Interviewer: Which surface does this 68-residue minibinder cover on its target, an OmpA/MotB family protein from Clostridioides difficile?

The target sequence: MDKNDKSNLEQDLKDKVNNSNLQNSVTVKDDSRGILLELDDSILFDSGISELKVDSKATLNKVYDMIKMMKNKIVIEGHTDNVPVKSSTHESNWDLSSSRAVSVVRYFVEEKGMDPRLFSATGCGEYQPLVSNETAKGRAENRRVNILITID

The starting binder: DDDGKLNLYLPDKSGRPYKMTLDLSKLGHPNIITFTFSLVDEDEDVEDDDDADARLAEILAIARRALQ

Computed backbone of the complex, before any changes:
């Protein structure tokens, strides 16, 4: 896929986000590896939890409808802010973000029937911030799940 | 598991079971780790993990110790 084809796909995905009323939940971004669908983690998970919220399934189903015909490799990335998670369930933000990424892959494979060979899951913890963690707004922006549609 | 690979075996609703794999030989950044997914081979005689969350936690603990 050349640069014109990538730009067309990016715009098509932006149009689909708008047409599905996902514009407040999903941001489409250009990424050097492909096209990135960025989701606020609060749409998918309760604080400190790696099980998908019941309400998250409606959003993920719409994302599935957007991507279901593609054969691209898909990377699911979990990201946190820098506030330490302290629980017996997850030892660190790295553990939490990894578990969250795996939960999203499992939903697409097990509930929607997507080919597992298309997926990888990456836990990034707090180590890939978008913005400074110094403010509450910055921390909220850093708490995200990325769905990267890779383009070779 | 084998060859520096840790596997989580996952349930299949209507078809071939699948697995998540962490390859310890490919750990790069100590705080960023990537899992891959594949089908279980026909000659693999394995059952789904009973508690997928517990097995994942175990895999993450092993990875943390390998990176220290």
């Amino acid at each position: 896929m050349d640069k014109n084809d990538k730009s067309n796909l990016e715009q098509d995905l932006k149009d689909k986000v708008n047409n599905s009323n996902l514009q407040n939940s999903v941001t489409v971004k250009d990424d050097s590896r492909g096209i990135l669908l960025e989701l606020d983690d609060s749409i998918l998970f309760d604080s400190g939890i790696s099980e998908l919220k019941v309400d998250s399934k409606a959003t993920l189903n719409k994302v599935y409808d957007m991507i279901k015909m593609m054969k691209n490799k898909i990377v699911i990335e979990g990201h946190t802010d820098n506030v330490p998670v302290k629980s017996s369930t997850h030892e660190s933000n790295w553990d939490l973000s990894s578990s969250r990424a795996v939960s999203v892959v499992r939903y697409f494979v097990e509930e929607k029937g997507m080919d597992p060979r298309l997926f990888s899951a990456t836990g990034c913890g707090e180590y890939q911030p978008l913005v400074s963690n110094e403010t509450a707004k910055g921390r909220a922006e850093n708490r995200r799940v990325n769905i990267l549609i890779t383009i070779d | 598991d084998d060859d520096g690979k840790l596997n989580l075996y996952l349930p299949d609703k209507s078809g071939r079971p699948y697995k998540m794999t962490l390859d310890l030989s490919k750990l790069g950044h100590p705080n960023i780790i990537t899992f891959t997914f594949s089908l279980v081979d026909e000659d693999e005689d394995v059952e789904d993990d009973d508690d997928a969350d517990a097995r994942l936690a175990e895999i993450l603990a092993i990875a943390r110790r390998a990176l220290q």

Designer: It covers a helix face, from W94 to E111, and the neighboring strand, F119 to G123. Residues numbered above 68 are the target's; the rest are the binder's. Every structure and binding effect here is computed, not measured.

Interviewer: Take K13Q, Y18L and F37G. Binder K13 forms a salt bridge with target E111. Y18 lies against V109, E110 and P116, hydrogen-bonding to E110, while F37 touches V105, P116 and F119 through A121. Tighter or looser?

Designer: Much looser, by prediction. Q13 bonds to the E110 backbone, L18 keeps only P116, and G37 makes just a backbone bond to F119. Removing both aromatic rings probably leaves a largely hydrophobic patch poorly covered.

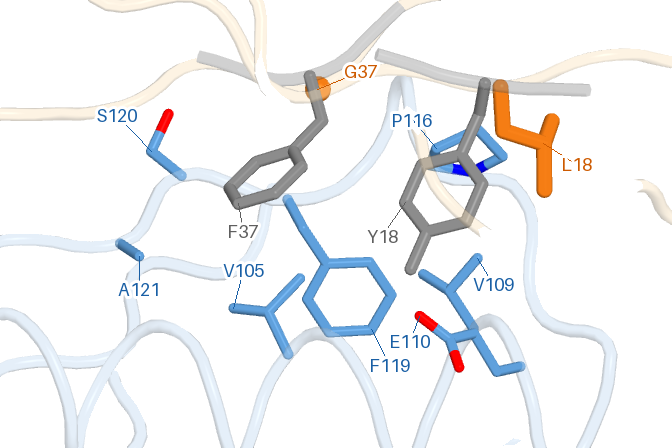
F37G and Y18L near V105, E110 and P116, with old side chains gray, new ones orange and target residues blue. Throughout, dashed lines are the polar contacts of just the one model drawn; the discussion ignores those that don't recur across predictions.

Interviewer: How does Y18L with N31L and L60F compare with the baseline, our best design so far? N31 touches Y127, and L60 rests on W94, D95 and S98.

Designer: It is predicted to underperform badly. L31 gains W94, but F60 loses it, and L18 again holds only P116. The missing tyrosine and a poorly fitting ring at 60 could both contribute.

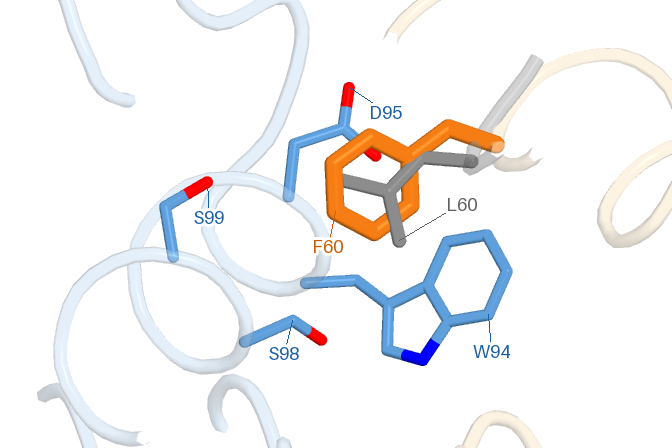
L60F beside W94, D95, S98 and S99.

Interviewer: L10 leans on R106, and F35 pairs with A121 through its backbone while also packing against it. Do L10V, Y18H and F35Y compromise binding?

Designer: Yes, severely, in the prediction. No reliable bound arrangement emerges, so contacts can't explain it. Both ring swaps add polarity, which may be costly beside nonpolar target residues.

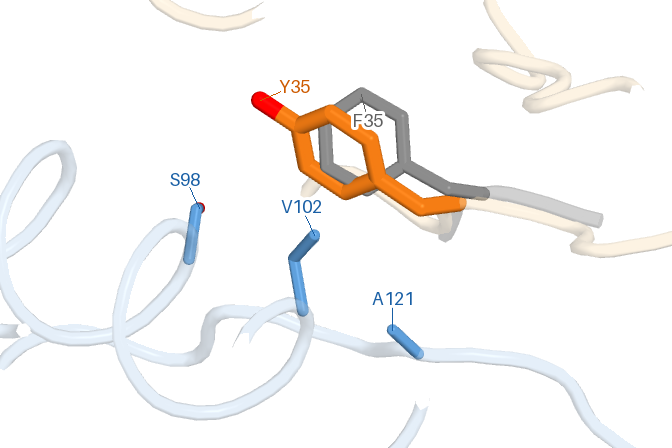
F35Y near S98, V102 and A121.

Interviewer: I only have budget for improvements. Does P17L with I33V and L67M qualify? P17 and L67 have no steady target contact; I33 touches W94 and makes a backbone bond with G123.

Designer: It qualifies; predicted binding goes up, and this becomes the baseline. V33 keeps W94 but loses the G123 bond, L17 stays off the target, and M67 reaches W94. Flexible methionine suits a broad tryptophan ring, though the gain can't be assigned to one swap.

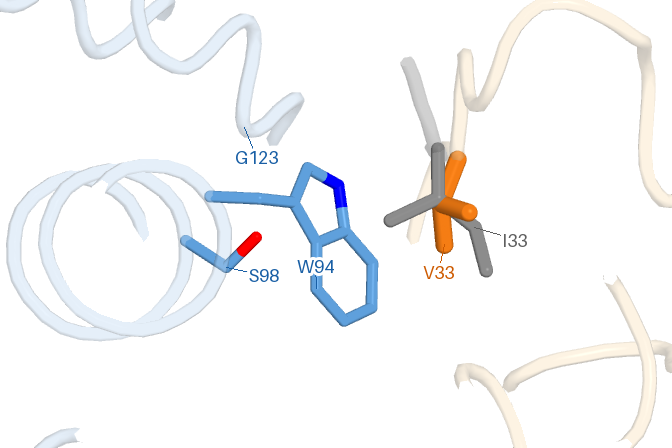
I33V with W94, S98 and G123.

Interviewer: What is the impact of L8V, N31G and I32A? Strand residue L8 makes no lasting target contact. In the loop, N31 now only grazes W94 and G123, and I32 grazes T122.

Designer: Strongly negative, the model suggests. None of the new residues holds the target, while L60 loses W94 and L56 loses S99. The swaps remove little direct contact, so the cause may lie within the binder's fold.

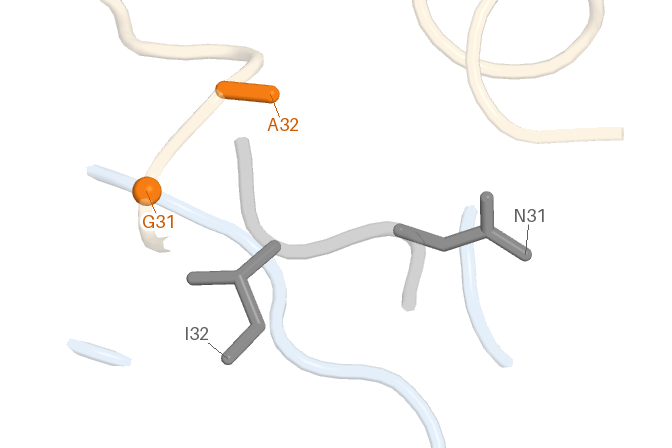
N31G and I32A, with the old binder laid onto the new pose and no target residue close enough to draw.

Interviewer: Tighter or looser after P11V, F37H and L39F? P11 brushes E110, F37 covers the patch around V105, and L39 sits against P116 and R117.

Designer: Far looser is the prediction, with no dependable pose. Histidine keeps a ring at 37 but is smaller and more polar, plausibly a poor match for valine, proline and alanine.

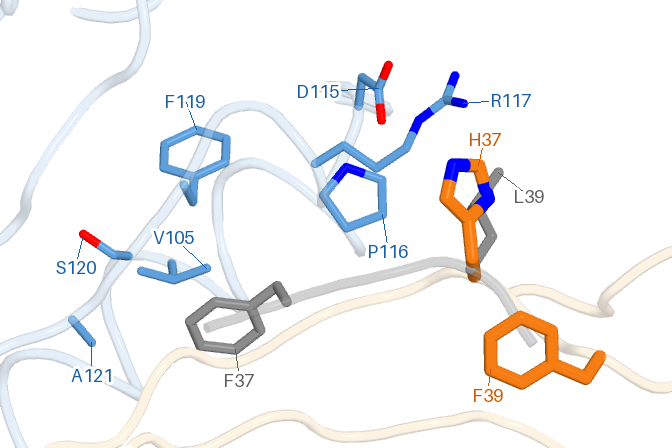
F37H and L39F laid onto the earlier design's pose, near V105, P116 and R117.

Interviewer: Evaluate F35L, L60W and A63I. F35 sits on A121, L60 on W94, D95 and S98, and A63 just reaches W94.

Designer: The variant is predicted to underperform the baseline. L35 retains A121, I63 packs against W94, and W60 adds a hydrogen bond to S99. However, L56 loses S99 and V102, and R64 loses W94. The extra bulk may push the binder's helix out of its fit.

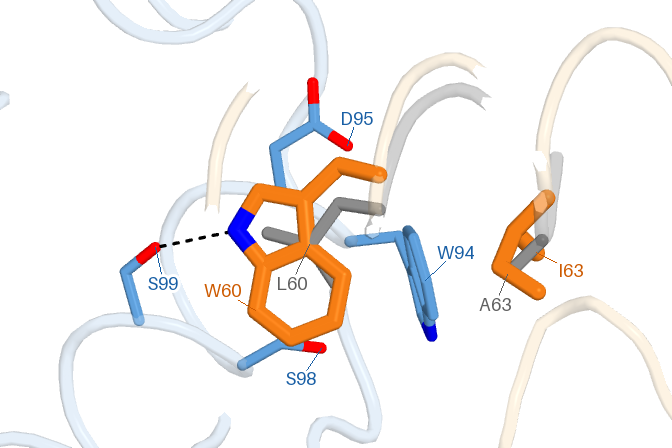
L60W and A63I facing W94, D95, S98 and S99.

Interviewer: Tell me if P11G, Y18E and R64W compromise binding. P11 skims E110, Y18 hydrogen-bonds to it, and R64 touches E91 and W94 while forming a salt bridge with D95.

Designer: Yes, predicted binding falls sharply, and the model finds no convincing complex. Charge is a plausible reason: E18 would put an acid near E110, and W64 cannot offer D95 a positive partner.

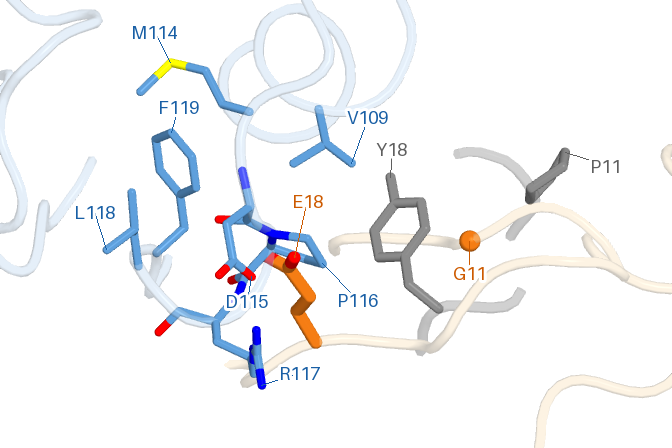
Y18E and P11G laid onto the earlier design's pose, near V109, P116 and F119.

Interviewer: Would Y18T, S38Q and L60Q earn a place in my budget? Y18 spans V109, E110 and P116, S38 grazes R117, and L60 reaches W94, D95 and S98.

Designer: They wouldn't; computed binding drops steeply. T18 retains only P116, and Q38 still grazes R117. Q60 hydrogen-bonds to S98, S99 and the D95 backbone but loses W94. Polar groups must shed water to make such bonds, so these may not repay the lost packing.

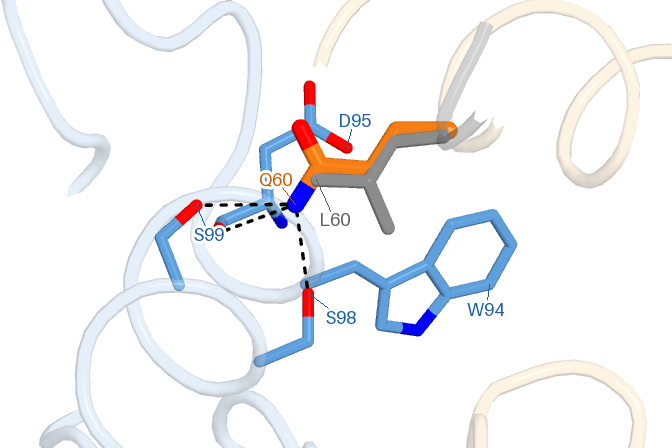
L60Q among W94, D95, S98 and S99.

Interviewer: How would you describe M20R, L39G and L60A? M20 contacts V102, L39 contacts P116 and R117, and L60 lies on the W94 end of the helix.

Designer: Very negative for predicted binding, with no trustworthy pose. Two leucines are cut back and a charge replaces the methionine beside V102, which probably strips hydrophobic contact from across the interface.

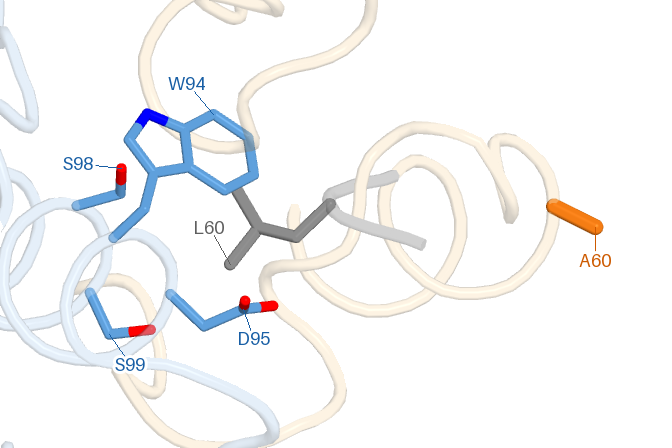
L60A laid onto the earlier design's pose, beside W94, D95 and S98.

Interviewer: V33 and L60 both touch W94, and T34 hydrogen-bonds to T122. Tighter or looser with V33N, T34L and L60W?

Designer: Much looser, as modelled. The binder shifts, and none of the new residues keeps a steady contact. Leucine lacks threonine's hydroxyl, and asparagine is a polar partner for W94. W60 did make contacts earlier, so its size alone is unlikely to explain the shift.

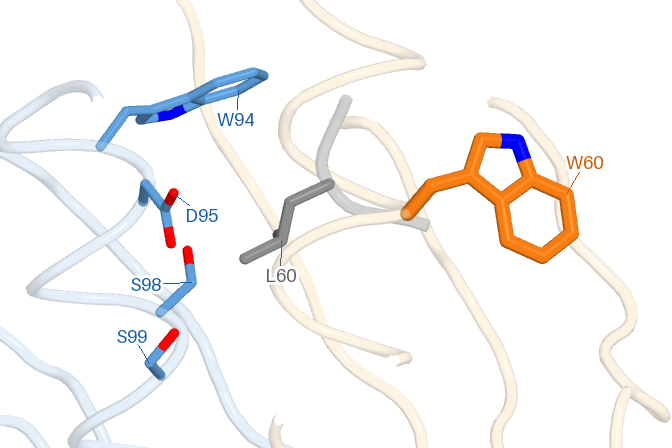
L60W with W94, D95, S98 and S99.

Interviewer: How do T36R, L39P and M67L compare with the baseline? T36 brushes F119, L39 rests on P116 and R117, and M67 on W94.

Designer: They are predicted to match it, so the baseline stays. R36 only skims F119 and S120, P39 keeps both of leucine's partners, and L67 lets go of W94. That suggests the M67 contact is dispensable, unless another swap compensates.

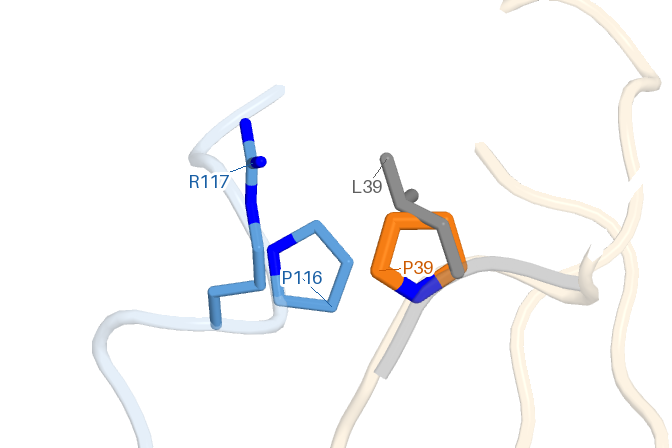
L39P against P116 and R117.

Interviewer: Is binding compromised by Y18L, V33I and T36Q? Y18 has its packing and E110 hydrogen bond, V33 touches W94, and T36 grazes F119.

Designer: Yes, heavily, the prediction says. I33 regains the G123 bond, and Q36 remains marginal. This time L18 touches V109, E110 and P116, but it cannot hydrogen-bond to E110. Since I33 restores the starting residue and position 36 has tolerated arginine, losing tyrosine is the leading suspect.

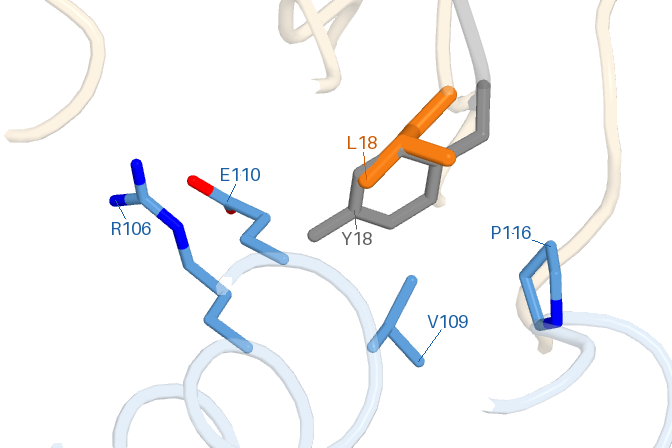
Y18L near R106, V109, E110 and P116.

Interviewer: Do F37R, L56D and R64Q qualify as an improvement? F37 lies between V105 and the target strand, L56 touches S99 and V102, and R64 pairs with D95.

Designer: They don't; expected binding goes far down, and no pose is credible. The swaps would put charges against V105 and V102 and remove a salt bridge, any of which could hurt.

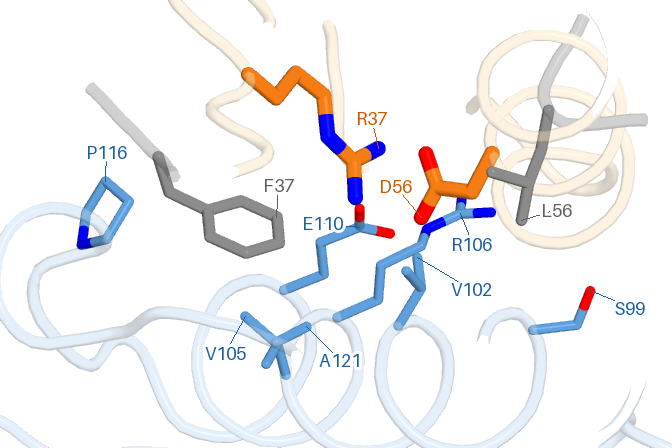
F37R and L56D laid onto the earlier design's pose, near S99, V102, V105 and P116.

Interviewer: What about N31G and I32A together with A52P? N31 and I32 barely reach the target, and A52, in the binder's helix, grazes R106.

Designer: Positive, according to the prediction, and this is the new baseline. P52 packs against R106, the G31 backbone bonds to Q128, and P30 settles on W94 and Y127, while A32 makes no steady contact. The same loop swaps fared badly with L8V, so leucine at 8, proline at 52, or both make the difference. Proline may steady the start of the helix.

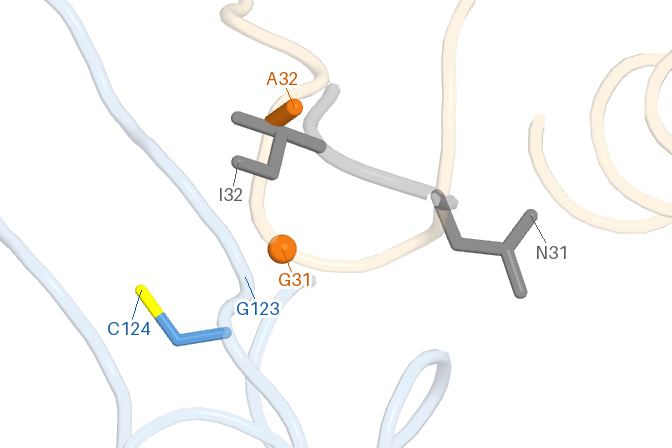
N31G and I32A near G123 and C124, with the old binder laid onto the new pose.

Interviewer: D3, G4 and E42 are loop residues without steady target contacts. Tighter or looser after D3P, G4N and E42P?

Designer: Neither, really, in the prediction, so they aren't kept. All stay off the target. V33 gains the G123 bond while G31 loses Q128 and P30 loses Y127, suggesting that loop has comparable ways to sit.

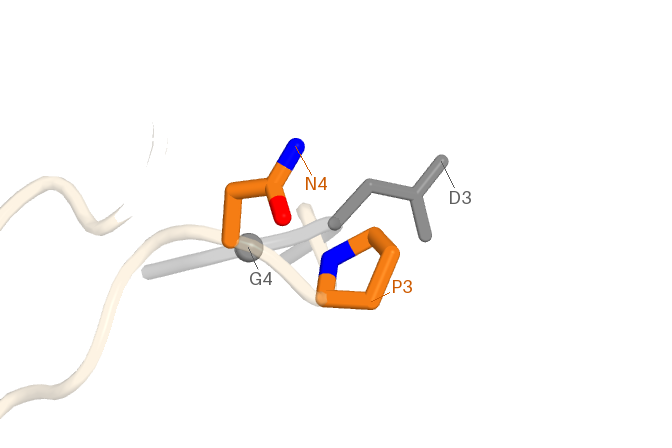
D3P and G4N, with no target residue close enough to draw.

Interviewer: Evaluate L10F, K13R and L60I. L10 touches R106, K13 now lies along E110, E111 and G113, and L60 still meets W94, D95 and S98.

Designer: Predicted binding falls well short of the baseline. F10 keeps R106, R13 holds only E111, and both I60 and P30 lose W94. Isoleucine branches closer to the backbone than leucine, so shape may matter at 60 as well as hydrophobicity.

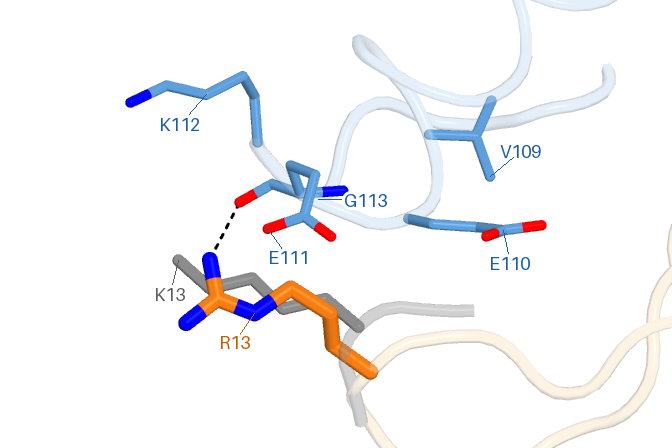
K13R beside E110, E111 and G113.

Interviewer: Do L10I, V33I and L60V compromise binding? L10 rests on R106, and V33 and L60 on W94.

Designer: Yes, greatly, by prediction, and no reliable pose remains to explain why. The swaps look conservative, but valine is shorter than leucine and less comfortable in a helix.

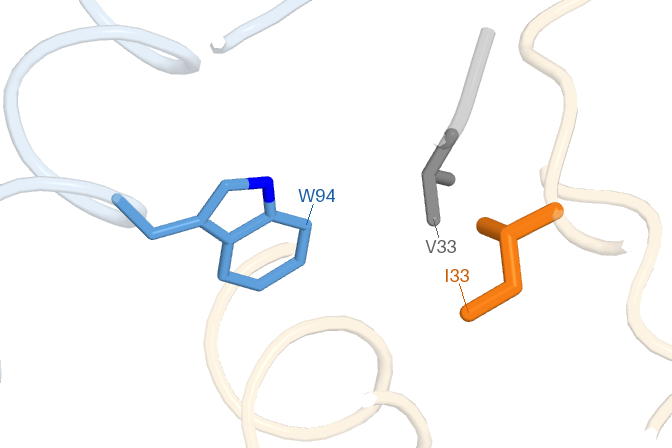
V33I laid onto the earlier design's pose, next to W94.

Interviewer: Which design comes out best overall?

Designer: The one carrying P17L, N31G, I32A, I33V, A52P and L67M. It has a confidently modelled interface and is predicted to bind far better than the start.

Its sequence: DDDGKLNLYLPDKSGRLYKMTLDLSKLGHPGAVTFTFSLVDEDEDVEDDDDPDARLAEILAIARRAMQ

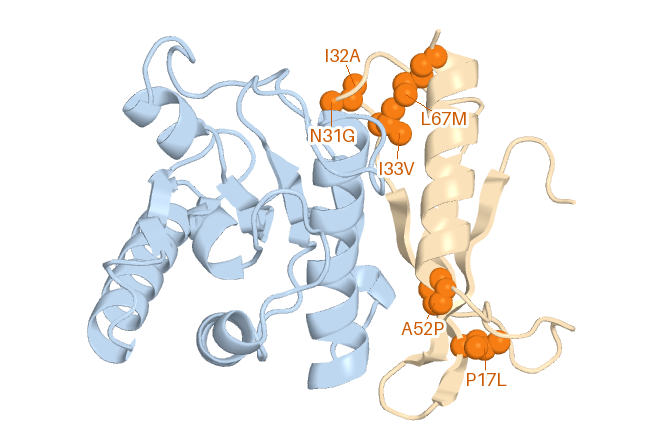
The whole final complex, target pale blue and binder pale orange, with side chains that differ from the start as orange spheres.

Interviewer: So what does this target want from a binder?

Designer: The predictions favor tyrosine at binder position 18, covering target V109 and P116 and bonding to E110, and phenylalanine at 37, between V105 and the strand. They favor backbone pairing from F35 to A121, a hydroxyl at 34 for T122, and nonpolar M20 and L56 against V102. L10 and P52 pack on R106, and R64 supplies a positive charge for D95. Around W94 they favor leucine at 60, supported by P30, V33, A63 and M67.

They disfavor charged or polar groups on the hydrophobic patches, and every replacement tried at 10, 18, 37 or 60, even where new hydrogen bonds appear. Because the swaps come in groups, these preferences for individual positions remain inferences.